# Tuning an antibody Fv against a DUF7693 protein

The surface this antibody covers is mostly helical, with exposed leucine, isoleucine and tryptophan side chains set among acidic and basic ones. It belongs to a DUF7693 domain-containing protein from Gammaproteobacteria. All structures and binding outcomes here are computed predictions, not experimental measurements.

Target sequence: MPCVSSREAWQCLRDAALGILALDIVARLPDGQIEVHVDGWSLSLLLDGEGLACCTGCQSPDGRQADLEQWHRYGTNPVDHLSIWERDRIEQLLKPIPIPL

Starting Fv: VH: QVQLKESGPGLVAPSQSLSITCTVSGFSLTDNFVHWVRQPPGKGLEWLGMMLDTGSTGYNSALKSRLSISKDNSKSQVFLKMNSLQTDDTAMYYCASQYKDDYIGMDYWGQGTSVTVSS VL: DIVMTQSPSSLAMSVGQKVTMNCKSSQSLLSFRLNKNLLAWYQQKPGQSPKLLIYFASTRESGVPDRFIGSGSGTDFTLTISSVEAEDLADYFCQQNYPAPYTFGGGTKVEIK

Predicted starting complex, target first:
Amino acid sequence: MPCVSSREAWQCLRDAALGILALDIVARLPDGQIEVHVDGWSLSLLLDGEGLACCTGCQSPDGRQADLEQWHRYGTNPVDHLSIWERDRIEQLLKPIPIPL
Amino acid sequence: QVQLKESGPGLVAPSQSLSITCTVSGFSLTDNFVHWVRQPPGKGLEWLGMMLDTGSTGYNSALKSRLSISKDNSKSQVFLKMNSLQTDDTAMYYCASQYKDDYIGMDYWGQGTSVTVSS
Amino acid sequence: DIVMTQSPSSLAMSVGQKVTMNCKSSQSLLSFRLNKNLLAWYQQKPGQSPKLLIYFASTRESGVPDRFIGSGSGTDFTLTISSVEAEDLADYFCQQNYPAPYTFGGGTKVEIK
């Protein structure tokens, strides 16, 4: 099966940033990776001290996959295609929800 | 130079489907989002959904099960379809454009097309 | 969904008076990375389509007169017409541009006495 292109993963993230697809956080890892689900996609996003750094891997709803090696070899990372506004929206969605009181 | 024009049926019976065409000129559908917005008589504006430059679509969550948005880039047309119309779907229906990367809002609007849902 | 609440629902003013209307959002519209509020104001004159007046809460769209002043940040926003003219008879709507659905306020109707 063909792997997931950088532009397919970017479009998924962009749709989440625009709010037309819901982004659900499923795990927060100690190394700064956050695993999310978007409309049947699974994505791993890396945050560092400057914010959203890259998407480290993904799986499409039909089971196709890609990771950093495949995108590095044939193009740019999906996060690199996000506009500054879209990146900001993703970062907001990835912040922990404050507990009231 | 930028223009949008809605074309719709005017009068629709309850339970029928609505189809509206937005014909655009002066910009490319591959560089712009097109939004659909409606306004019931004497009331405010309600966002219905959007067609992205890439062909992705987003919908108002309350109306999502009844809405479908598509486009034909070669004809410069965006299509709105809404199923199962009721009298409270009576409204002015607008299409509006937004440049894909500026996040300014809906900077060009069509004149709107009036749709009345009545038996 | 982000709820947008406008007040007052209507007001009437004489030419030359100052008009003030408010818009509140149910959550902050401030982008920290860009230091911009993702809020727009639209003017809709009787029988016409909405027209973009203000974006990023305070930036006037091209061709919009200086008497239209947008202000506010976070959740509280204001549109001011510093000296109202007869042609300003319209409904004014705020809208958030952060996530879909891109919700509108209920509007403020401005009438000229």

Antibody residues carry H: or L: for the heavy or light chain and are numbered sequentially along each. Residues without a prefix are the target's. At the start, the heavy chain mainly covers the stretch from Trp10 to Ile20, the light chain mainly covers Ile84 to Glu91, and both reach Leu18 and Trp85.

## Variant 1: H:Leu52Lys/H:Ser56Thr

These CDR-H2 edits give a predicted loss against the starting design. H:Leu52 rests against Leu18 and Ile20, while H:Ser56 hydrogen-bonds to Gln11 and Asp15. The variant cannot be placed reliably. A charge beside two greasy side chains is a plausible cause, but the threonine could also contribute.

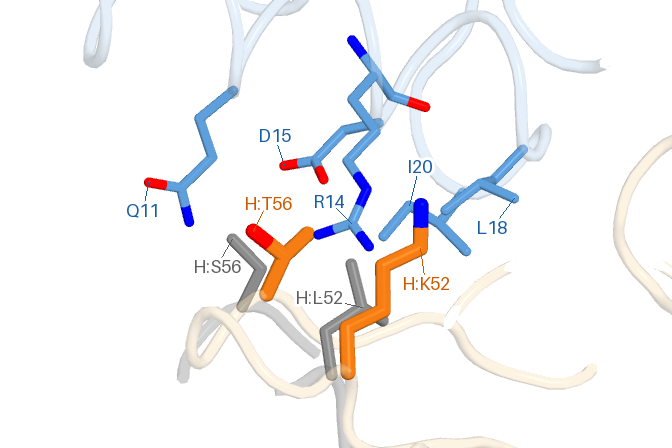
H:Leu52Lys/H:Ser56Thr overlaid on the earlier pose near Gln11, Asp15, Leu18 and Ile20, with old side chains gray, new ones orange and target residues blue. These views use one predicted model apiece and draw its polar contacts as dashes; the description keeps to bonds found in a majority of the models.

## Variant 2: L:Arg33Gly

The result is a predicted loss. In CDR-L1, the arginine lies against Ile84 and Asp88, forms a salt bridge with Glu91 and hydrogen-bonds to the Glu50 backbone. Glycine gives up all these side-chain contacts and may loosen the loop, though its pose is too uncertain to check.

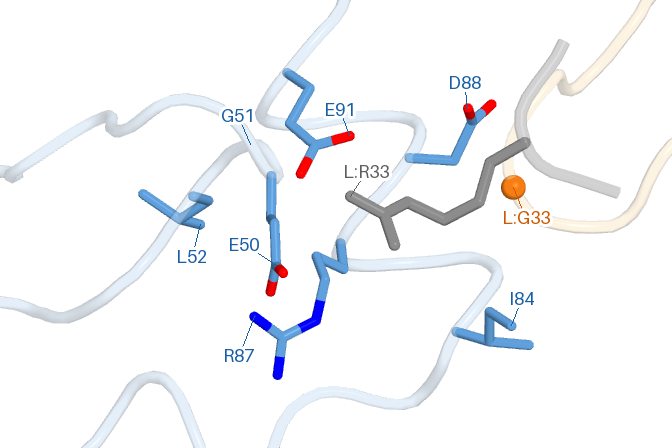
L:Arg33Gly overlaid on the earlier pose beside Glu50, Ile84, Asp88 and Glu91.

## Variant 3: H:Tyr103Asp/L:Ala100Tyr

Together, these edits bring a predicted loss. H:Tyr103 in CDR-H3 touches Leu18 and Trp85 and hydrogen-bonds to Glu86. L:Ala100 in CDR-L3 sits against Gly19, with a backbone hydrogen bond to Leu18. No dependable pose emerges. Aspartate might repel Glu86, or tyrosine might crowd the target's loop.

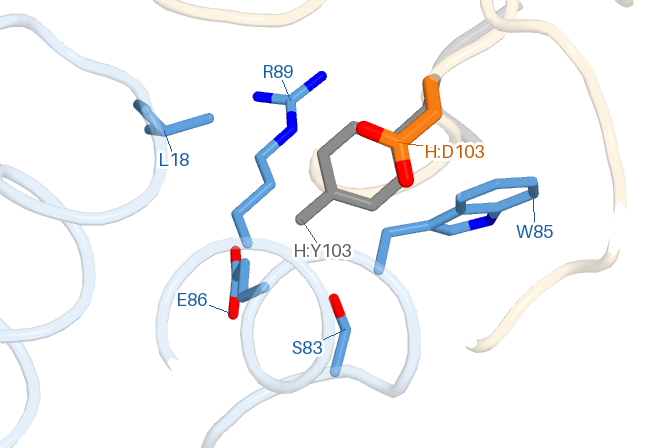
H:Tyr103Asp overlaid on the earlier pose near Leu18, Trp85 and Glu86.

## Variant 4: L:Arg33Tyr

Predicted binding is essentially unchanged, and the edit is not kept. Tyrosine still covers Ile84 and Asp88, and it trades the Glu91 salt bridge for a hydrogen bond. A neutral side chain can apparently match arginine if it reaches these partners.

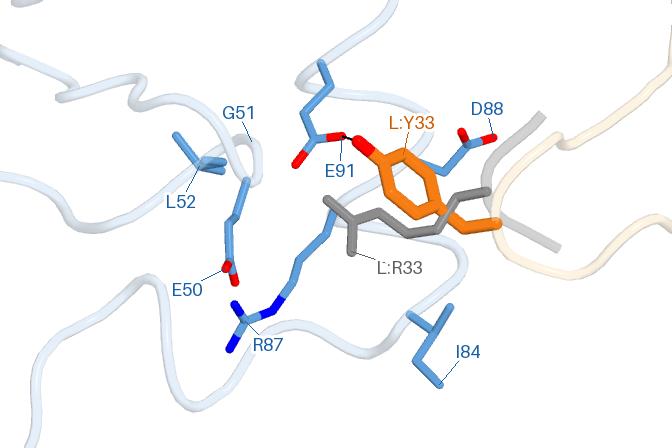
L:Arg33Tyr among Ile84, Arg87, Asp88 and Glu91.

## Variant 5: H:Asp53Ser

This edit leads to a predicted loss. H:Asp53 in CDR-H2 forms a salt bridge with Arg14, which a short, neutral serine cannot reproduce. That is the likely cause, although the variant's placement is unreliable.

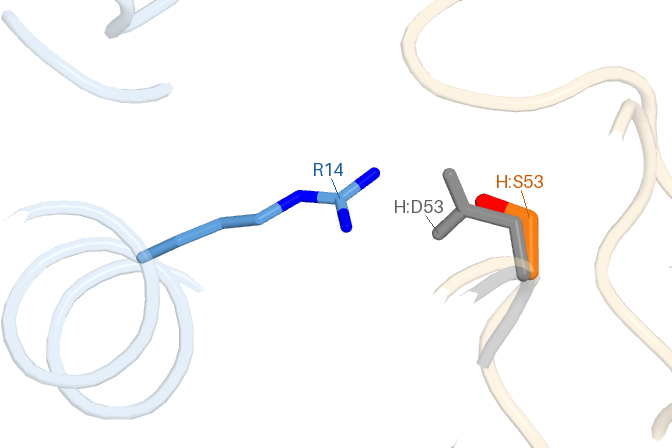
H:Asp53Ser overlaid on the earlier pose next to Arg14.

## Variant 6: H:Tyr103Phe/L:Ala100Val

The pair scores as a predicted loss. Phenylalanine keeps the ring but lacks the hydroxyl for hydrogen bonding to Glu86, and valine adds a branch close to Gly19. With two edits and an uncertain pose, neither can be singled out.

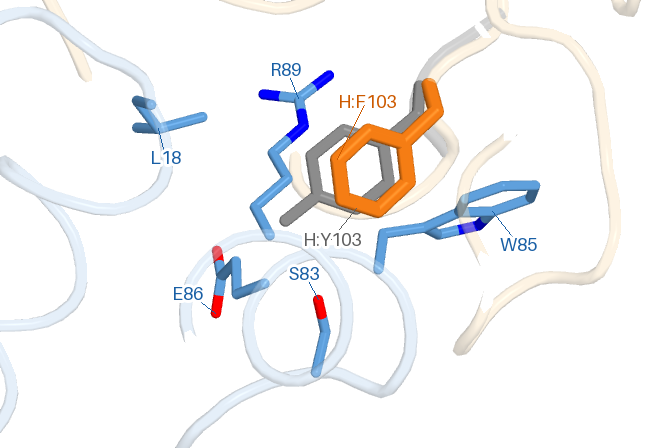
H:Tyr103Phe overlaid on the earlier pose beside Leu18, Trp85 and Glu86.

## Variant 7: H:Gly58Arg

A predicted loss follows. This CDR-H2 glycine only grazes Ile20. A long, charged arginine may fit poorly beside that hydrophobic residue, but there is no trustworthy pose to confirm it.

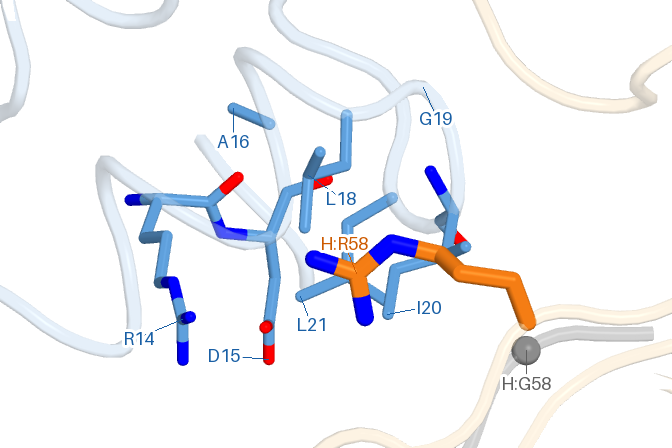
H:Gly58Arg overlaid on the earlier pose near Asp15, Leu18 and Ile20.

## Variant 8: H:Ser56Asn

The prediction hardly moves, so serine stays. Asparagine keeps the hydrogen bond to Asp15 and lies closer against it, but drops the one to Gln11. Nearby, H:Thr54 loses its Trp10 contact and its own Gln11 hydrogen bond. The bonds to Gln11 therefore seem dispensable.

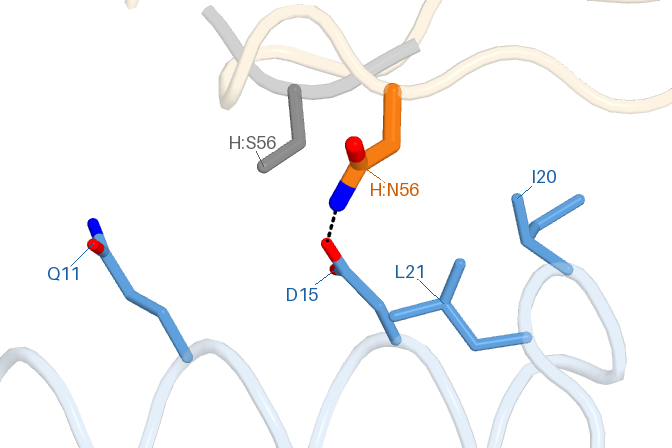
H:Ser56Asn beside Gln11 and Asp15.

## Variant 9: H:Asp53Asn/L:Phe56Tyr

This combination yields a predicted loss. Asparagine keeps aspartate's shape without the charge that pairs with Arg14, while L:Phe56 in CDR-L2, which just brushes Trp85, acquires a hydroxyl. The pose is unresolved. Losing the salt bridge would agree with variant 5, but the light-chain edit may matter too.

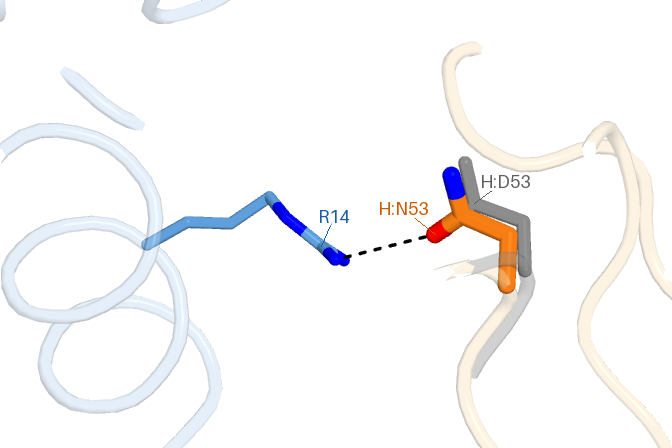
H:Asp53Asn next to Arg14.

## Variant 10: L:Arg33Lys

This swap gives a large predicted gain and becomes the best design so far. Lysine keeps the Glu91 salt bridge and the contacts with Ile84 and Asp88. It gives up the Glu50 hydrogen bond, but it also avoids arginine's close approach to the like-charged Arg87. Elsewhere, H:Phe33 picks up Leu18.

Keeping the attraction while easing the repulsion may explain the gain. Tyrosine also avoids that repulsion, but without a salt bridge it only breaks even.

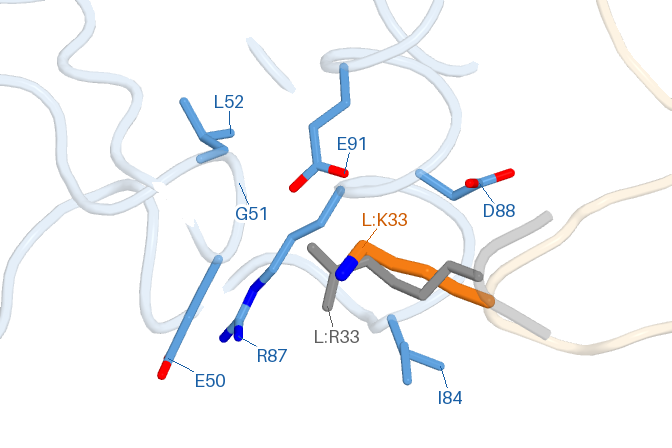
L:Arg33Lys among Glu50, Ile84, Arg87, Asp88 and Glu91.

## Variant 11: H:Tyr103Arg

There is no clear predicted change from the L:Lys33 design, and tyrosine is retained. Arginine still touches Trp85 but lets go of Leu18 and Glu86. The contacts do not explain why this costs so little. The tolerance raises suspicion of the L:Ala100 edits in variants 3 and 6, without proving them responsible.

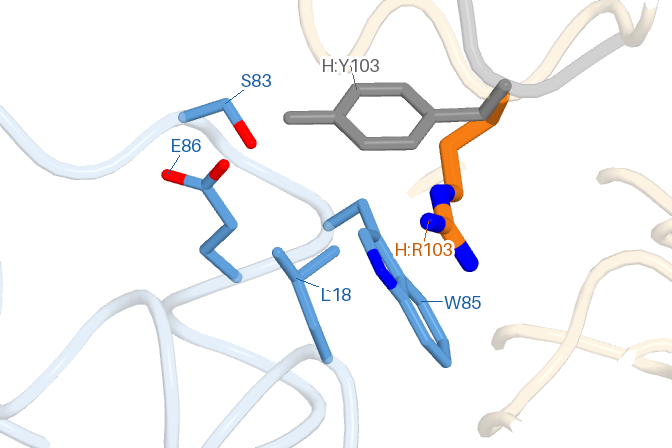
H:Tyr103Arg near Leu18, Trp85 and Glu86.

## Variant 12: L:Tyr98Phe

Removing this hydroxyl produces a predicted gain, and the edit joins L:Lys33 in the best design so far. The CDR-L3 tyrosine lies against Trp85 and Arg89 and hydrogen-bonds to Asp88 and Gln92. Phenylalanine forfeits those bonds, keeps Trp85 and Arg89, and adds Ala17 and Leu18. A fully nonpolar ring seems to settle better into this largely hydrophobic spot.

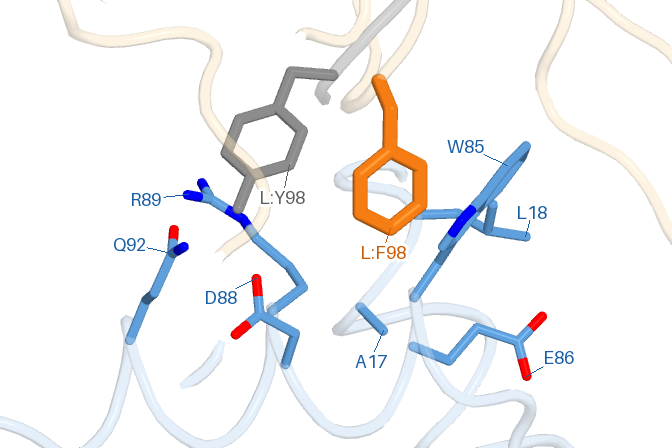
L:Tyr98Phe among Ala17, Leu18, Trp85, Asp88, Arg89 and Gln92.

## Variant 13: L:Lys33Gln

Here the outcome is a predicted loss. Glutamine touches only Asp88, giving up the Glu91 salt bridge, the backbone hydrogen bond to Asp88 and the contacts with Ile84 and Arg87. Being shorter and neutral, it probably cannot hold this patch as lysine does.

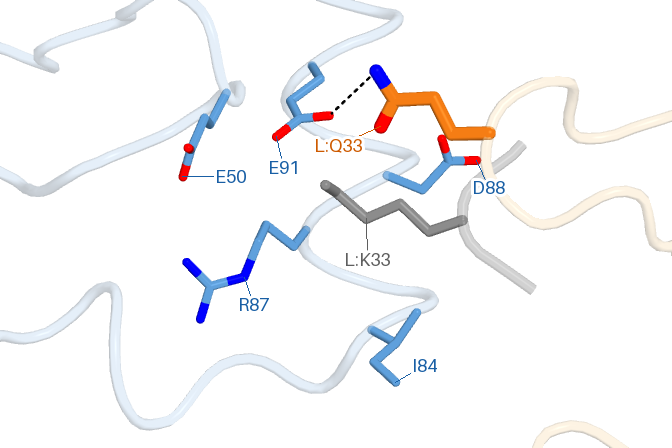
L:Lys33Gln near Ile84, Arg87, Asp88 and Glu91.

## Variant 14: L:Phe32Tyr/L:Leu38Phe

These CDR-L1 edits deliver a predicted gain, and both enter the best design so far. L:Tyr32 keeps the backbone hydrogen bond to Asp88 and now lies along Glu91, Gln92 and Lys95, a polar surface that may suit its hydroxyl. L:Phe38 meets Trp85 as leucine did, but with an aromatic ring.

Around them, L:Leu34 gains Asp88 and L:Pro99 gains Leu18, while L:Ser31 loses its Asp88 hydrogen bond and L:Lys33 leaves Ile84 and Arg87. The credit belongs to the pair, since neither edit is tested alone.

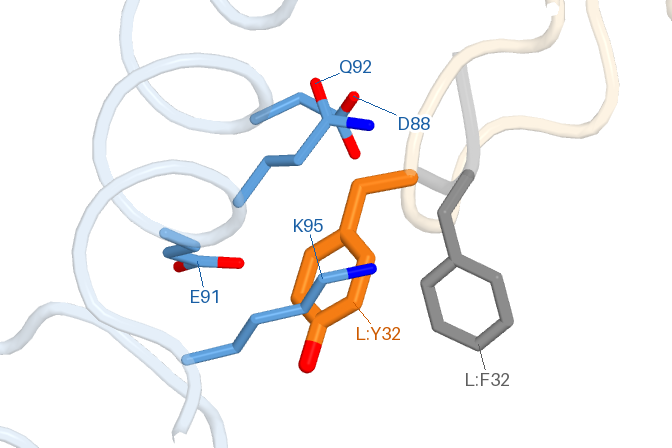
L:Phe32Tyr beside Asp88, Glu91, Gln92 and Lys95, with the old binder overlaid on the new pose.

## Variant 15: H:Tyr103Arg/L:Phe98Tyr

The two edits amount to a predicted loss. H:Arg103 again touches only Trp85, and L:Tyr98 keeps Arg89 but leaves Ala17, Leu18 and Trp85. Both positions thus release Leu18, and L:Tyr32 also comes away from Glu91, Gln92 and Lys95. Since the arginine was neutral earlier, the tyrosine is the likelier cause.

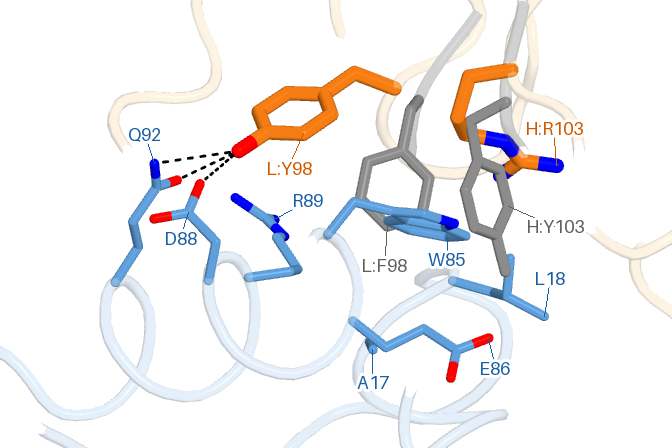
L:Phe98Tyr/H:Tyr103Arg around Ala17, Leu18, Trp85, Glu86 and Arg89.

## Variant 16: L:Phe98Tyr

On its own, this reversion also registers a predicted loss. Tyrosine touches Ala17, Leu18 and Arg89 and hydrogen-bonds to the backbones of Ala17 and Trp85, but no longer nestles against Trp85. H:Phe33 loses Leu18, and L:Tyr32 loses Glu91 and its backbone bond to Asp88. Accommodating the hydroxyl appears to cost more than its hydrogen bonds return.

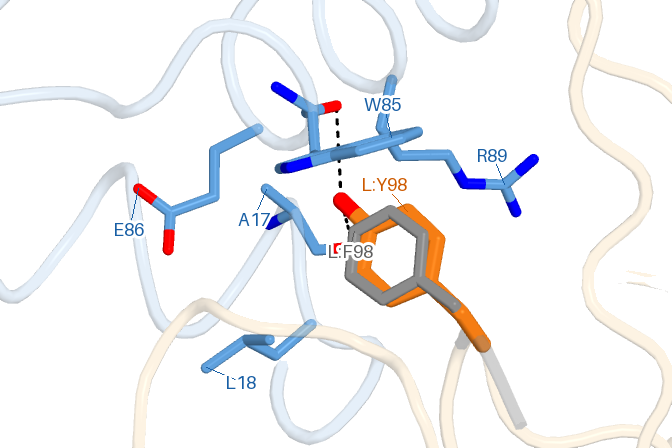
L:Phe98Tyr among Ala17, Leu18, Trp85 and Arg89.

## Variant 17: L:Pro99Ala

This edit causes a large predicted loss. The CDR-L3 proline fits against Leu18 and Arg89, which alanine hardly reaches. L:Tyr32 loses its hold on Asp88, Glu91 and Gln92, and new hydrogen bonds from L:Ser31, L:Phe98 and L:Tyr102 do not compensate. Proline probably both fills space and fixes the loop's shape.

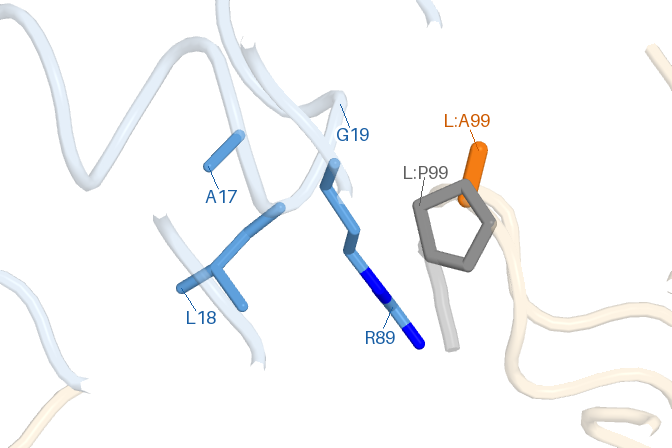
L:Pro99Ala near Ala17, Leu18, Gly19 and Arg89.

## What this target wants

The best design overall is variant 14, carrying L:Phe32Tyr/L:Arg33Lys/L:Leu38Phe/L:Tyr98Phe with the heavy chain unchanged. It shows a large predicted gain over the start, and its interface is modelled with confidence.

Final Fv: VH: QVQLKESGPGLVAPSQSLSITCTVSGFSLTDNFVHWVRQPPGKGLEWLGMMLDTGSTGYNSALKSRLSISKDNSKSQVFLKMNSLQTDDTAMYYCASQYKDDYIGMDYWGQGTSVTVSS VL: DIVMTQSPSSLAMSVGQKVTMNCKSSQSLLSYKLNKNFLAWYQQKPGQSPKLLIYFASTRESGVPDRFIGSGSGTDFTLTISSVEAEDLADYFCQQNFPAPYTFGGGTKVEIK

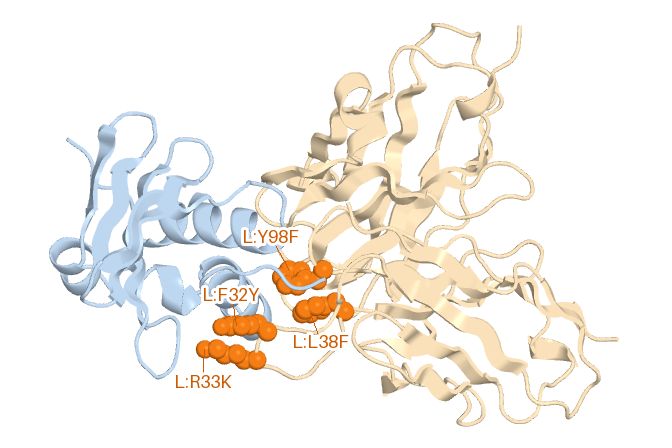
The final complex, with the target pale blue, the binder pale orange and side chains that differ from the start as orange spheres.

The predictions favor nonpolar and aromatic cover for Leu18 and Trp85. L:Phe98 and H:Tyr103 touch both, though the latter can be exchanged for arginine. H:Phe33, H:Leu52 and L:Pro99 surround Leu18, while L:Leu34, L:Phe38 and L:Phe56 line Trp85. The clearest preferences here are for phenylalanine at L:98 and proline at L:99.

Around that core, the predictions favor matched charges: H:Asp53 against Arg14, and L:Lys33 reaching Glu91 without arginine's repulsion from Arg87. L:Tyr32, supported only together with L:Phe38, extends the interface toward Gln92 and Lys95, and H:56 accepts serine or asparagine beside Asp15.

The predictions argue against a hydroxyl at L:98, alanine at L:99, glycine or glutamine at L:33, loss of the acid at H:53 and arginine at H:58. Lysine at H:52 and larger residues at L:100 are also suspect, though they appear only in paired edits.